# Designing a nanobody against a Lactococcus DUF2577 family protein

Our target is a DUF2577 family protein from Lactococcus.

Target sequence: MMKARGGSEQDYSDEVLGTVLSVSPLQIWIDAKQILTEDFLELSALVQENKIHVSLPVSSGGKAEGEITLWRGLQDGDTVRMLRVQKGQRFIVLERT

Starting nanobody, numbered sequentially along the chain: QVQLVESGGGLVQAGGSLRLSCAASGSGVSIYPLGWYRQAPGKERELVAAINSKGTVPYYADSVKGRFTISRDNAKNTVYLQMNSLKPEDTAVYYCAAFDPYRNYDYWGQGTQVTVSS

Predicted starting complex, target first:
Amino acid sequence: MMKARGGSEQDYSDEVLGTVLSVSPLQIWIDAKQILTEDFLELSALVQENKIHVSLPVSSGGKAEGEITLWRGLQDGDTVRMLRVQKGQRFIVLERT
Amino acid sequence: QVQLVESGGGLVQAGGSLRLSCAASGSGVSIYPLGWYRQAPGKERELVAAINSKGTVPYYADSVKGRFTISRDNAKNTVYLQMNSLKPEDTAVYYCAAFDPYRNYDYWGQGTQVTVSS
Repeated sequence: MMKARGGSEQDYSDEVLGTVLSVSPLQIWIDAKQILTEDFLELSALVQENKIHVSLPVSSGGKAEGEITLWRGLQDGDTVRMLRVQKGQRFIVLERT
Repeated sequence: QVQLVESGGGLVQAGGSLRLSCAASGSGVSIYPLGWYRQAPGKERELVAAINSKGTVPYYADSVKGRFTISRDNAKNTVYLQMNSLKPEDTAVYYCAAFDPYRNYDYWGQGTQVTVSS
């Protein structure tokens, strides 16, 4: 019941915690038993998998090459911190907690 | 549309156990979370437990944590509620529910009575 009772709320952003129920399709459960779907969600870079390719010279004259995962994407059961904006019309998924 | 049929309710002594089952069918139910509400006389329905579509992420109300276990068999489209260490306060009609997050609707079964005698 995030907005069932009036009050000063609609023009401010606030922190909302959620639990990932499914990644595909994207479903995130928040307090008051509300489940958000992709139409309400925007994922920050911190919750999307990030891999980089590296190529480092080694003292023997060759290169060490590989892929390094900087962070993984969301998985079912993850908890996330979100920013509620646009009077509850949009939630930005900031980071895993 | 989603159809939900509960079974397994009954009369049990305090400290006893019951297992509720709910057969779910209908378009889209495979991606909906499923769960259980209960309603005691004179009270509003309350969410007891829920589980995600894969059956891997459960939720429990504080009043039932450690005593109740929800599970889901997607091959049978069936959700279960194992209720252990039952108390008279658990007496209620238990409703199976499916949570459609795309329409923001909850589908409900007809309910099954659970009565815990002291």

Every structure here is computed, and the effect of each swap is inferred from the modelled interface rather than measured.

## Step 1: P33Y/V57N

We begin with P33Y/V57N. The binder's P33, in CDR1, rests on target I35, while V57, in CDR2, lies against target D76 and G77.

Predicted binding is much weaker, with no reliable pose. Tyrosine may crowd I35, or polar asparagine may replace valine poorly; we can't separate the two.

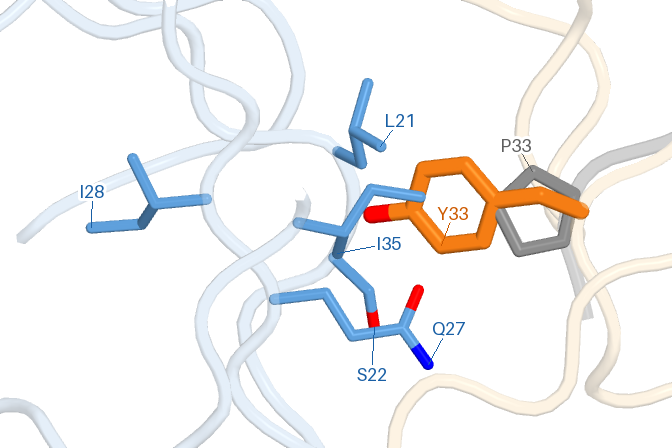
P33Y, overlaid on the baseline pose near target L21, Q27 and I35, with the old side chain gray, the new one orange and target residues blue. Throughout, dashed lines are the polar contacts of just the one model drawn; the discussion ignores those that don't recur across predictions.

## Step 2: P101H

Now consider P101H, in CDR3. This proline sits against I35 and T37 on a target strand.

The model predicts far weaker binding and cannot place the nanobody confidently. Proline offers a compact nonpolar ring and restrains the backbone, and histidine probably supplies neither benefit.

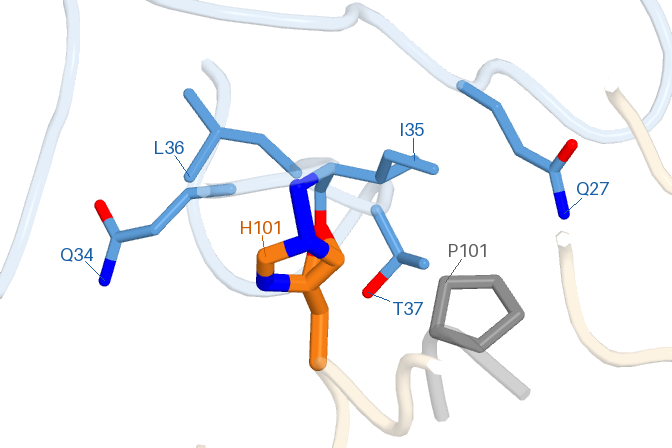
P101H near target Q27, I35 and T37.

## Step 3: Y59G/P101D

With Y59G/P101D, we change the CDR2 tyrosine that leans on target W29 and the proline over target I35 and T37.

Predicted binding weakens sharply, and no convincing pose emerges. Glycine leaves no side chain to cover W29, and aspartate brings charge toward an isoleucine. Either could be costly.

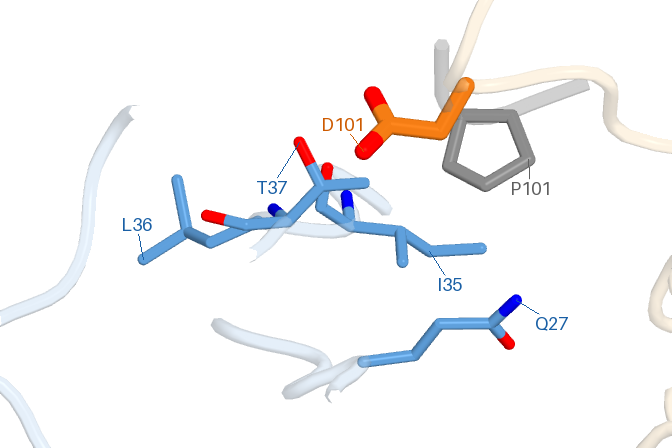
P101D, overlaid on the baseline pose near target Q27, I35 and T37.

## Step 4: P101R/Y102S

P101R/Y102S alters two CDR3 neighbors. Both touch target T37; the proline also meets I35, and the tyrosine hydrogen-bonds to Q27.

The result is much weaker predicted binding and an uncertain pose. Arginine is long and charged, while serine has little of tyrosine's reach, so both may suit this surface poorly.

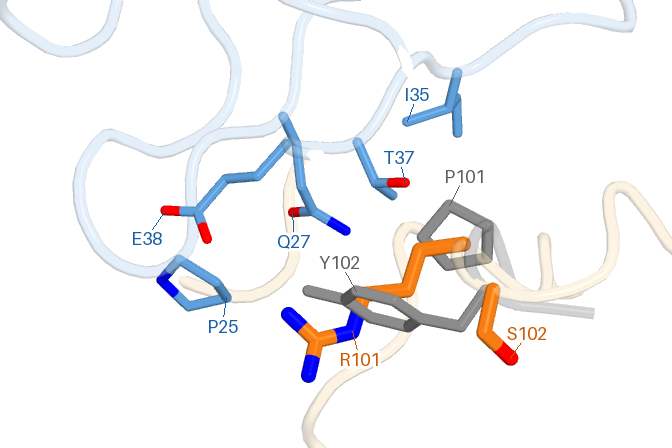
P101R/Y102S near target Q27, I35 and T37.

## Step 5: P101L

What about P101L? It puts another nonpolar side chain where proline meets target I35 and T37.

Binding is predicted to be far weaker, again without a dependable pose. Hydrophobicity alone appears insufficient, which points toward proline's shape or its hold on the loop.

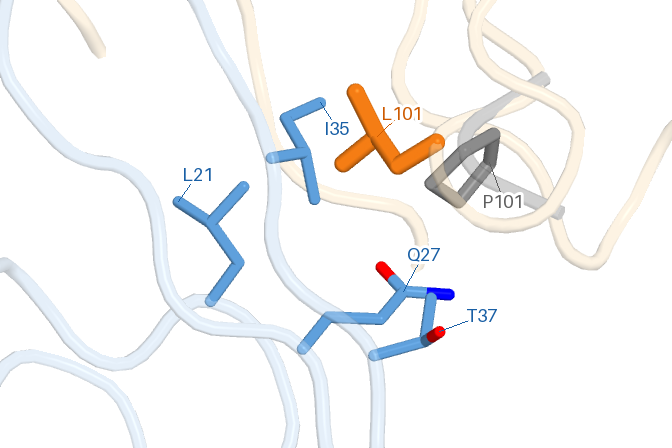
P101L, overlaid on the baseline pose near target Q27, I35 and T37.

## Step 6: T56S

T56S removes a methyl group from a CDR2 residue that only grazes target D76.

Predicted binding is essentially unchanged, and we keep the baseline. Serine grazes D76 too, suggesting that the methyl contributes little.

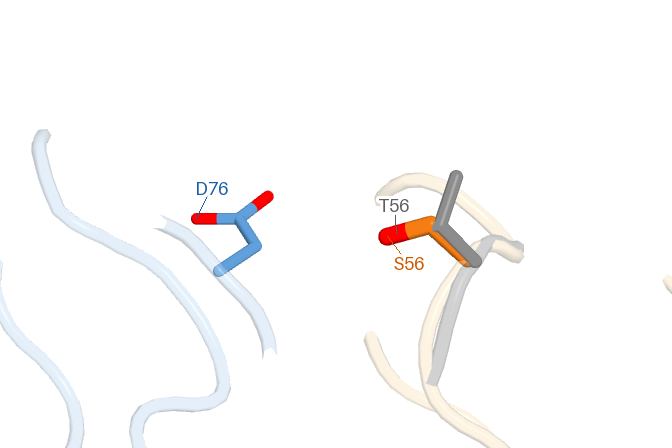
T56S beside target D76.

## Step 7: K54E/T56M

Staying in CDR2, we try K54E/T56M. K54 forms a salt bridge with D76, in a target loop, and T56 brushes that same aspartate.

The pair gives much weaker predicted binding and no trustworthy pose. Repulsion between glutamate and D76 is a plausible cause, although the larger methionine could contribute.

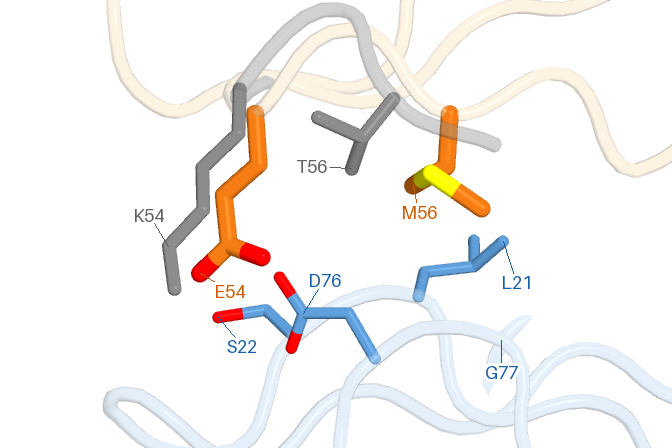
K54E/T56M, overlaid on the baseline pose near target L21, D76 and G77.

## Step 8: Y59V/F99L

Y59V/F99L replaces two aromatic residues. Y59 rests on target W29, and F99, in CDR3, makes only glancing contact with target I35.

Predicted binding is stronger, and this becomes the baseline. V59 touches target T19 as well as W29, and L99 settles against I35. Binder L47 gains contact with target A32, and binder V57 with target L21, though binder I31 loses its backbone hydrogen bond to target Q27. Smaller side chains may let the surfaces fit more closely, but we can't credit either swap individually.

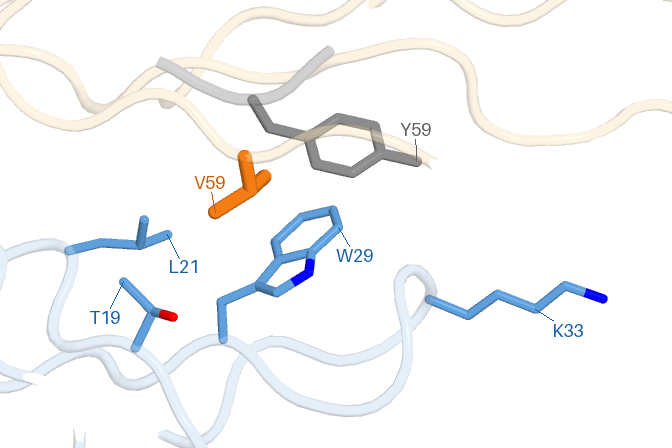
Y59V near target T19, L21 and W29.

## Step 9: K54M/V57S

On that baseline, we make K54M/V57S. The lysine pairs with target D76, and the valine covers target L21, D76 and G77.

Far weaker binding is predicted, with the pose unresolved. Methionine cannot form the salt bridge, and serine offers less nonpolar surface. Either loss, or both, might explain it.

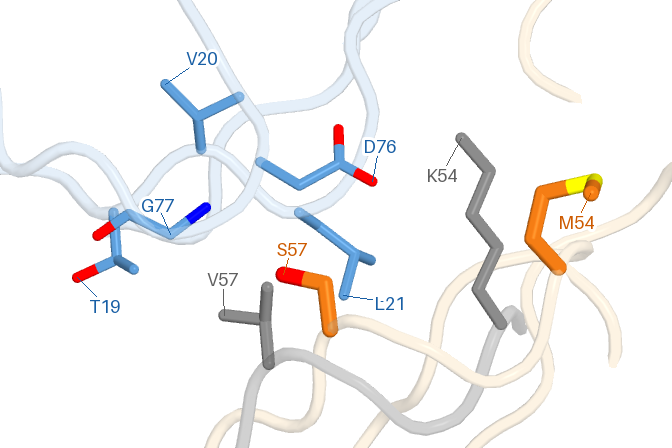
K54M/V57S near target L21, D76 and G77.

## Step 10: L99V

L99V shortens the CDR3 side chain that sits against target I35.

Predicted binding becomes much weaker. Valine still touches I35, but the nanobody shifts. Binder P33 picks up target Q27, while binder A50 and Y102 lose target W29 and T37, respectively. Leucine's length and branching may help seat the whole interface.

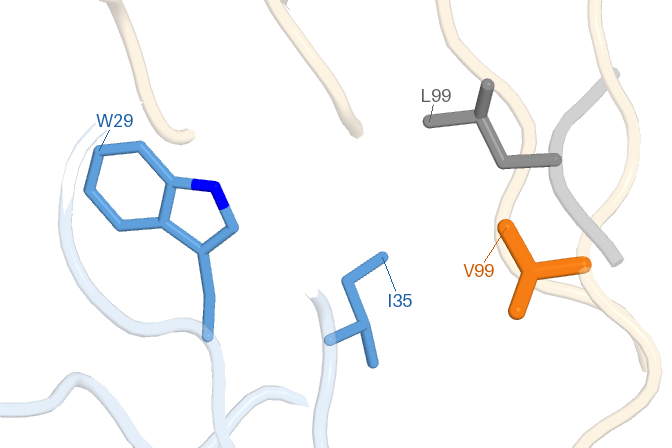
L99V near target W29 and I35.

## Step 11: V57L/Y102Q

In V57L/Y102Q, we replace the valine over target L21, D76 and G77, along with the tyrosine resting on target T37.

The prediction is for far weaker binding, with no well-defined pose. Leucine may be too long for its site, and glutamine lacks tyrosine's broad ring. Their separate effects are unknown.

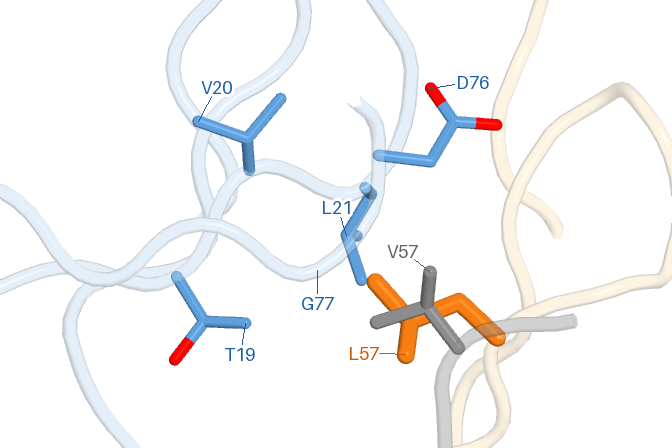
V57L near target L21, D76 and G77.

## Step 12: A50L

A50L enlarges a small CDR2 residue that contacts target W29.

The model predicts stronger binding, so we carry L50 forward in the baseline. It still meets W29, and new contacts appear elsewhere: the binder's framework Y37 reaches target A32 and K33, and binder L99 also reaches K33. Leucine may fill space beside the tryptophan and help seat the nanobody against that target loop.

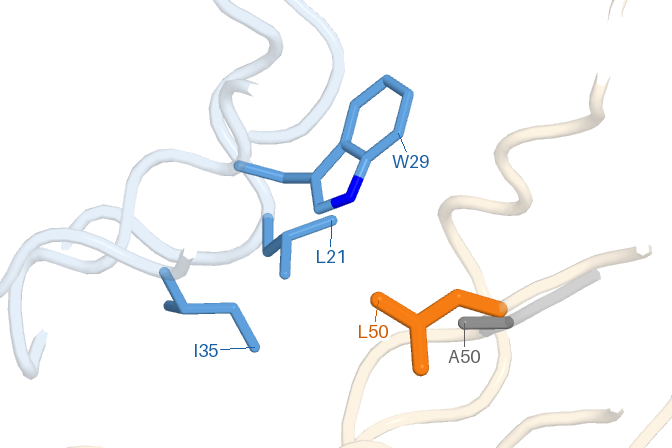
A50L near target L21, W29 and I35.

## Step 13: G28N/P101H

Next comes G28N/P101H. G28, in CDR1, has no consistent target contact, while P101 lies on target I35 and T37.

Predicted binding is much weaker. N28 makes no lasting contact either, and H101 keeps I35 but loses T37. Binder Y37 and L99 also lose their contacts with the target's A32–K33 loop. Histidine is the likelier cause given step 2, though asparagine may contribute.

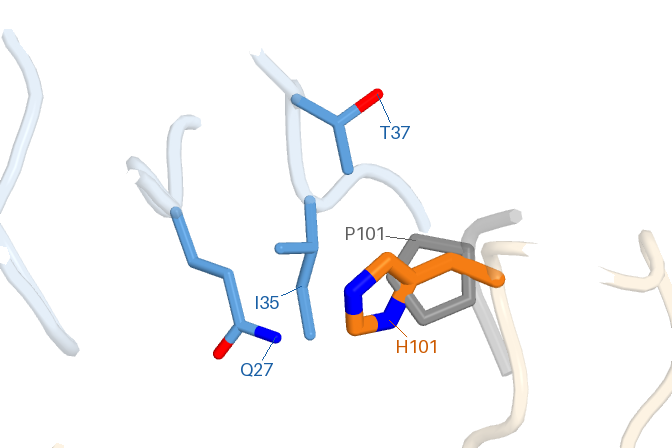
P101H near target Q27, I35 and T37.

## Step 14: P101G

P101G removes the ring that meets target I35 and T37 and frees the backbone.

This leaves predicted binding far weaker. Glycine scarcely reaches either residue, and binder V57 and W108 lose target L21 and K33, respectively. With both larger and smaller replacements faring poorly, proline probably provides a particular combination of fit and rigidity.

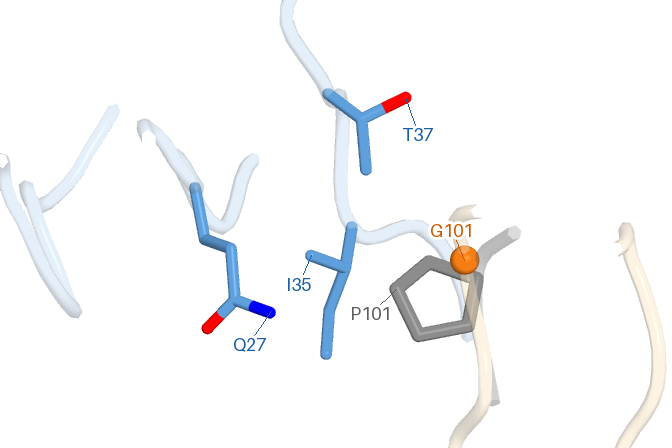
P101G near target Q27, I35 and T37.

## Step 15: N52D/Y102H

N52D/Y102H changes two hydrogen-bonding residues. N52, in CDR2, rests on target L21 and bonds to its backbone. Y102 bonds to target Q27 and touches T37.

We get much weaker predicted binding and no credible pose. Aspartate lacks asparagine's side-chain hydrogen-bond donor, and histidine is shorter than tyrosine, so either bond could be at risk.

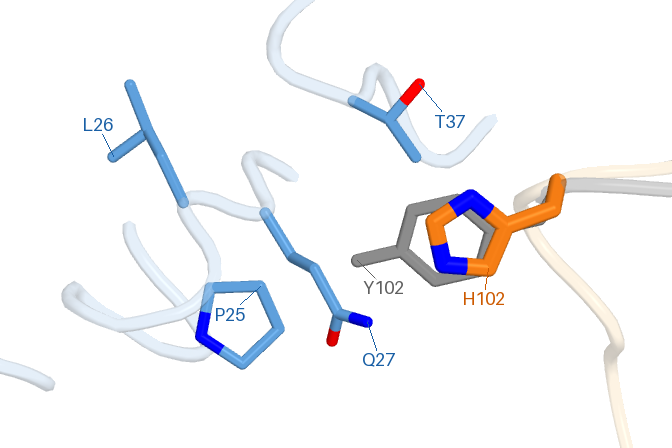
Y102H near target P25, Q27 and T37.

## Step 16: Y102Q/D106P

Y102Q/D106P makes two swaps in CDR3. Y102 engages target Q27 and T37, and D106 lies against target K33, forming a salt bridge.

Predicted binding is weaker, so the baseline stands. Neither new residue keeps a consistent target contact, and binder V57 and P101 lose target L21 and T37, respectively. Losing the ring, the hydrogen bond and the charge pair could all contribute.

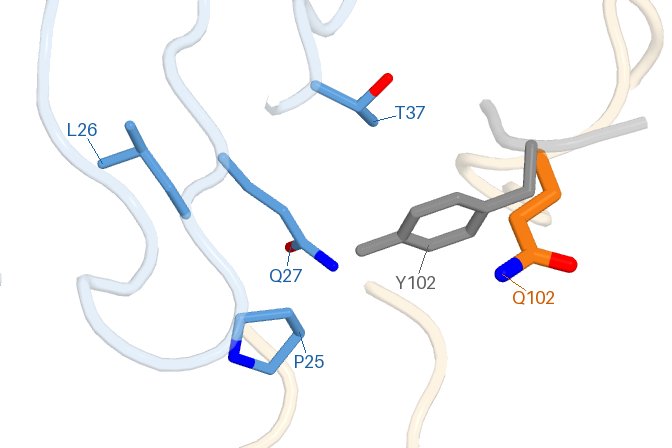
Y102Q near target P25, Q27 and T37.

## The resulting design

The best design comes from step 12 and carries A50L/Y59V/F99L. Its predicted binding is much stronger than the starting nanobody's, and its interface is modelled with confidence.

Final sequence: QVQLVESGGGLVQAGGSLRLSCAASGSGVSIYPLGWYRQAPGKERELVALINSKGTVPVYADSVKGRFTISRDNAKNTVYLQMNSLKPEDTAVYYCAALDPYRNYDYWGQGTQVTVSS

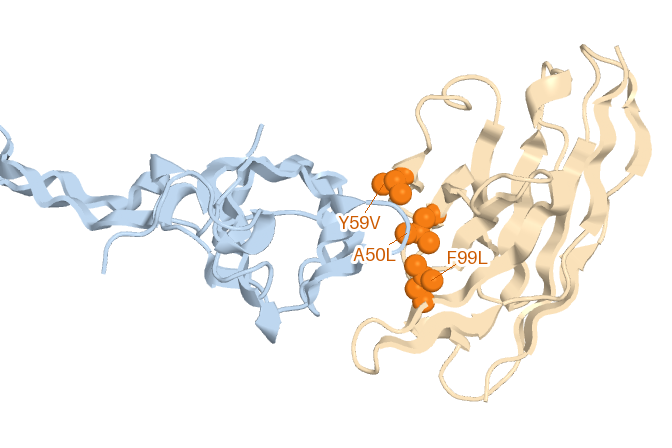
The whole final complex, with the target pale blue, the binder pale orange and side chains that differ from the start as orange spheres.

## What this target wants from a binder

The predictions favor well-fitted nonpolar side chains across the target's strands. Binder L47, L50 and V59 surround target W29, while binder P33, L99 and P101 cover target I35, and binder V57 meets target L21. Single swaps give the clearest evidence: leucine is preferred over alanine at binder position 50 and over valine at 99, and proline over histidine, leucine or glycine at 101.

The favored design also provides polar partners. Binder K54 pairs with target D76, and binder D106 with target K33. Binder N52 and Y37 hydrogen-bond to the backbones of target L21 and A32, respectively, and binder Y102 bonds to target Q27. Framework Y37 and W108 add aromatic contact with target K33. Support here is less direct, because these residues were changed only in pairs or never changed.

The predictions therefore argue against replacing P101, shortening L99, changing V57 or Y102, or removing the charge partners and N52's hydrogen bond. Binder position 56, which hardly meets the target, appears to accept threonine or serine about equally.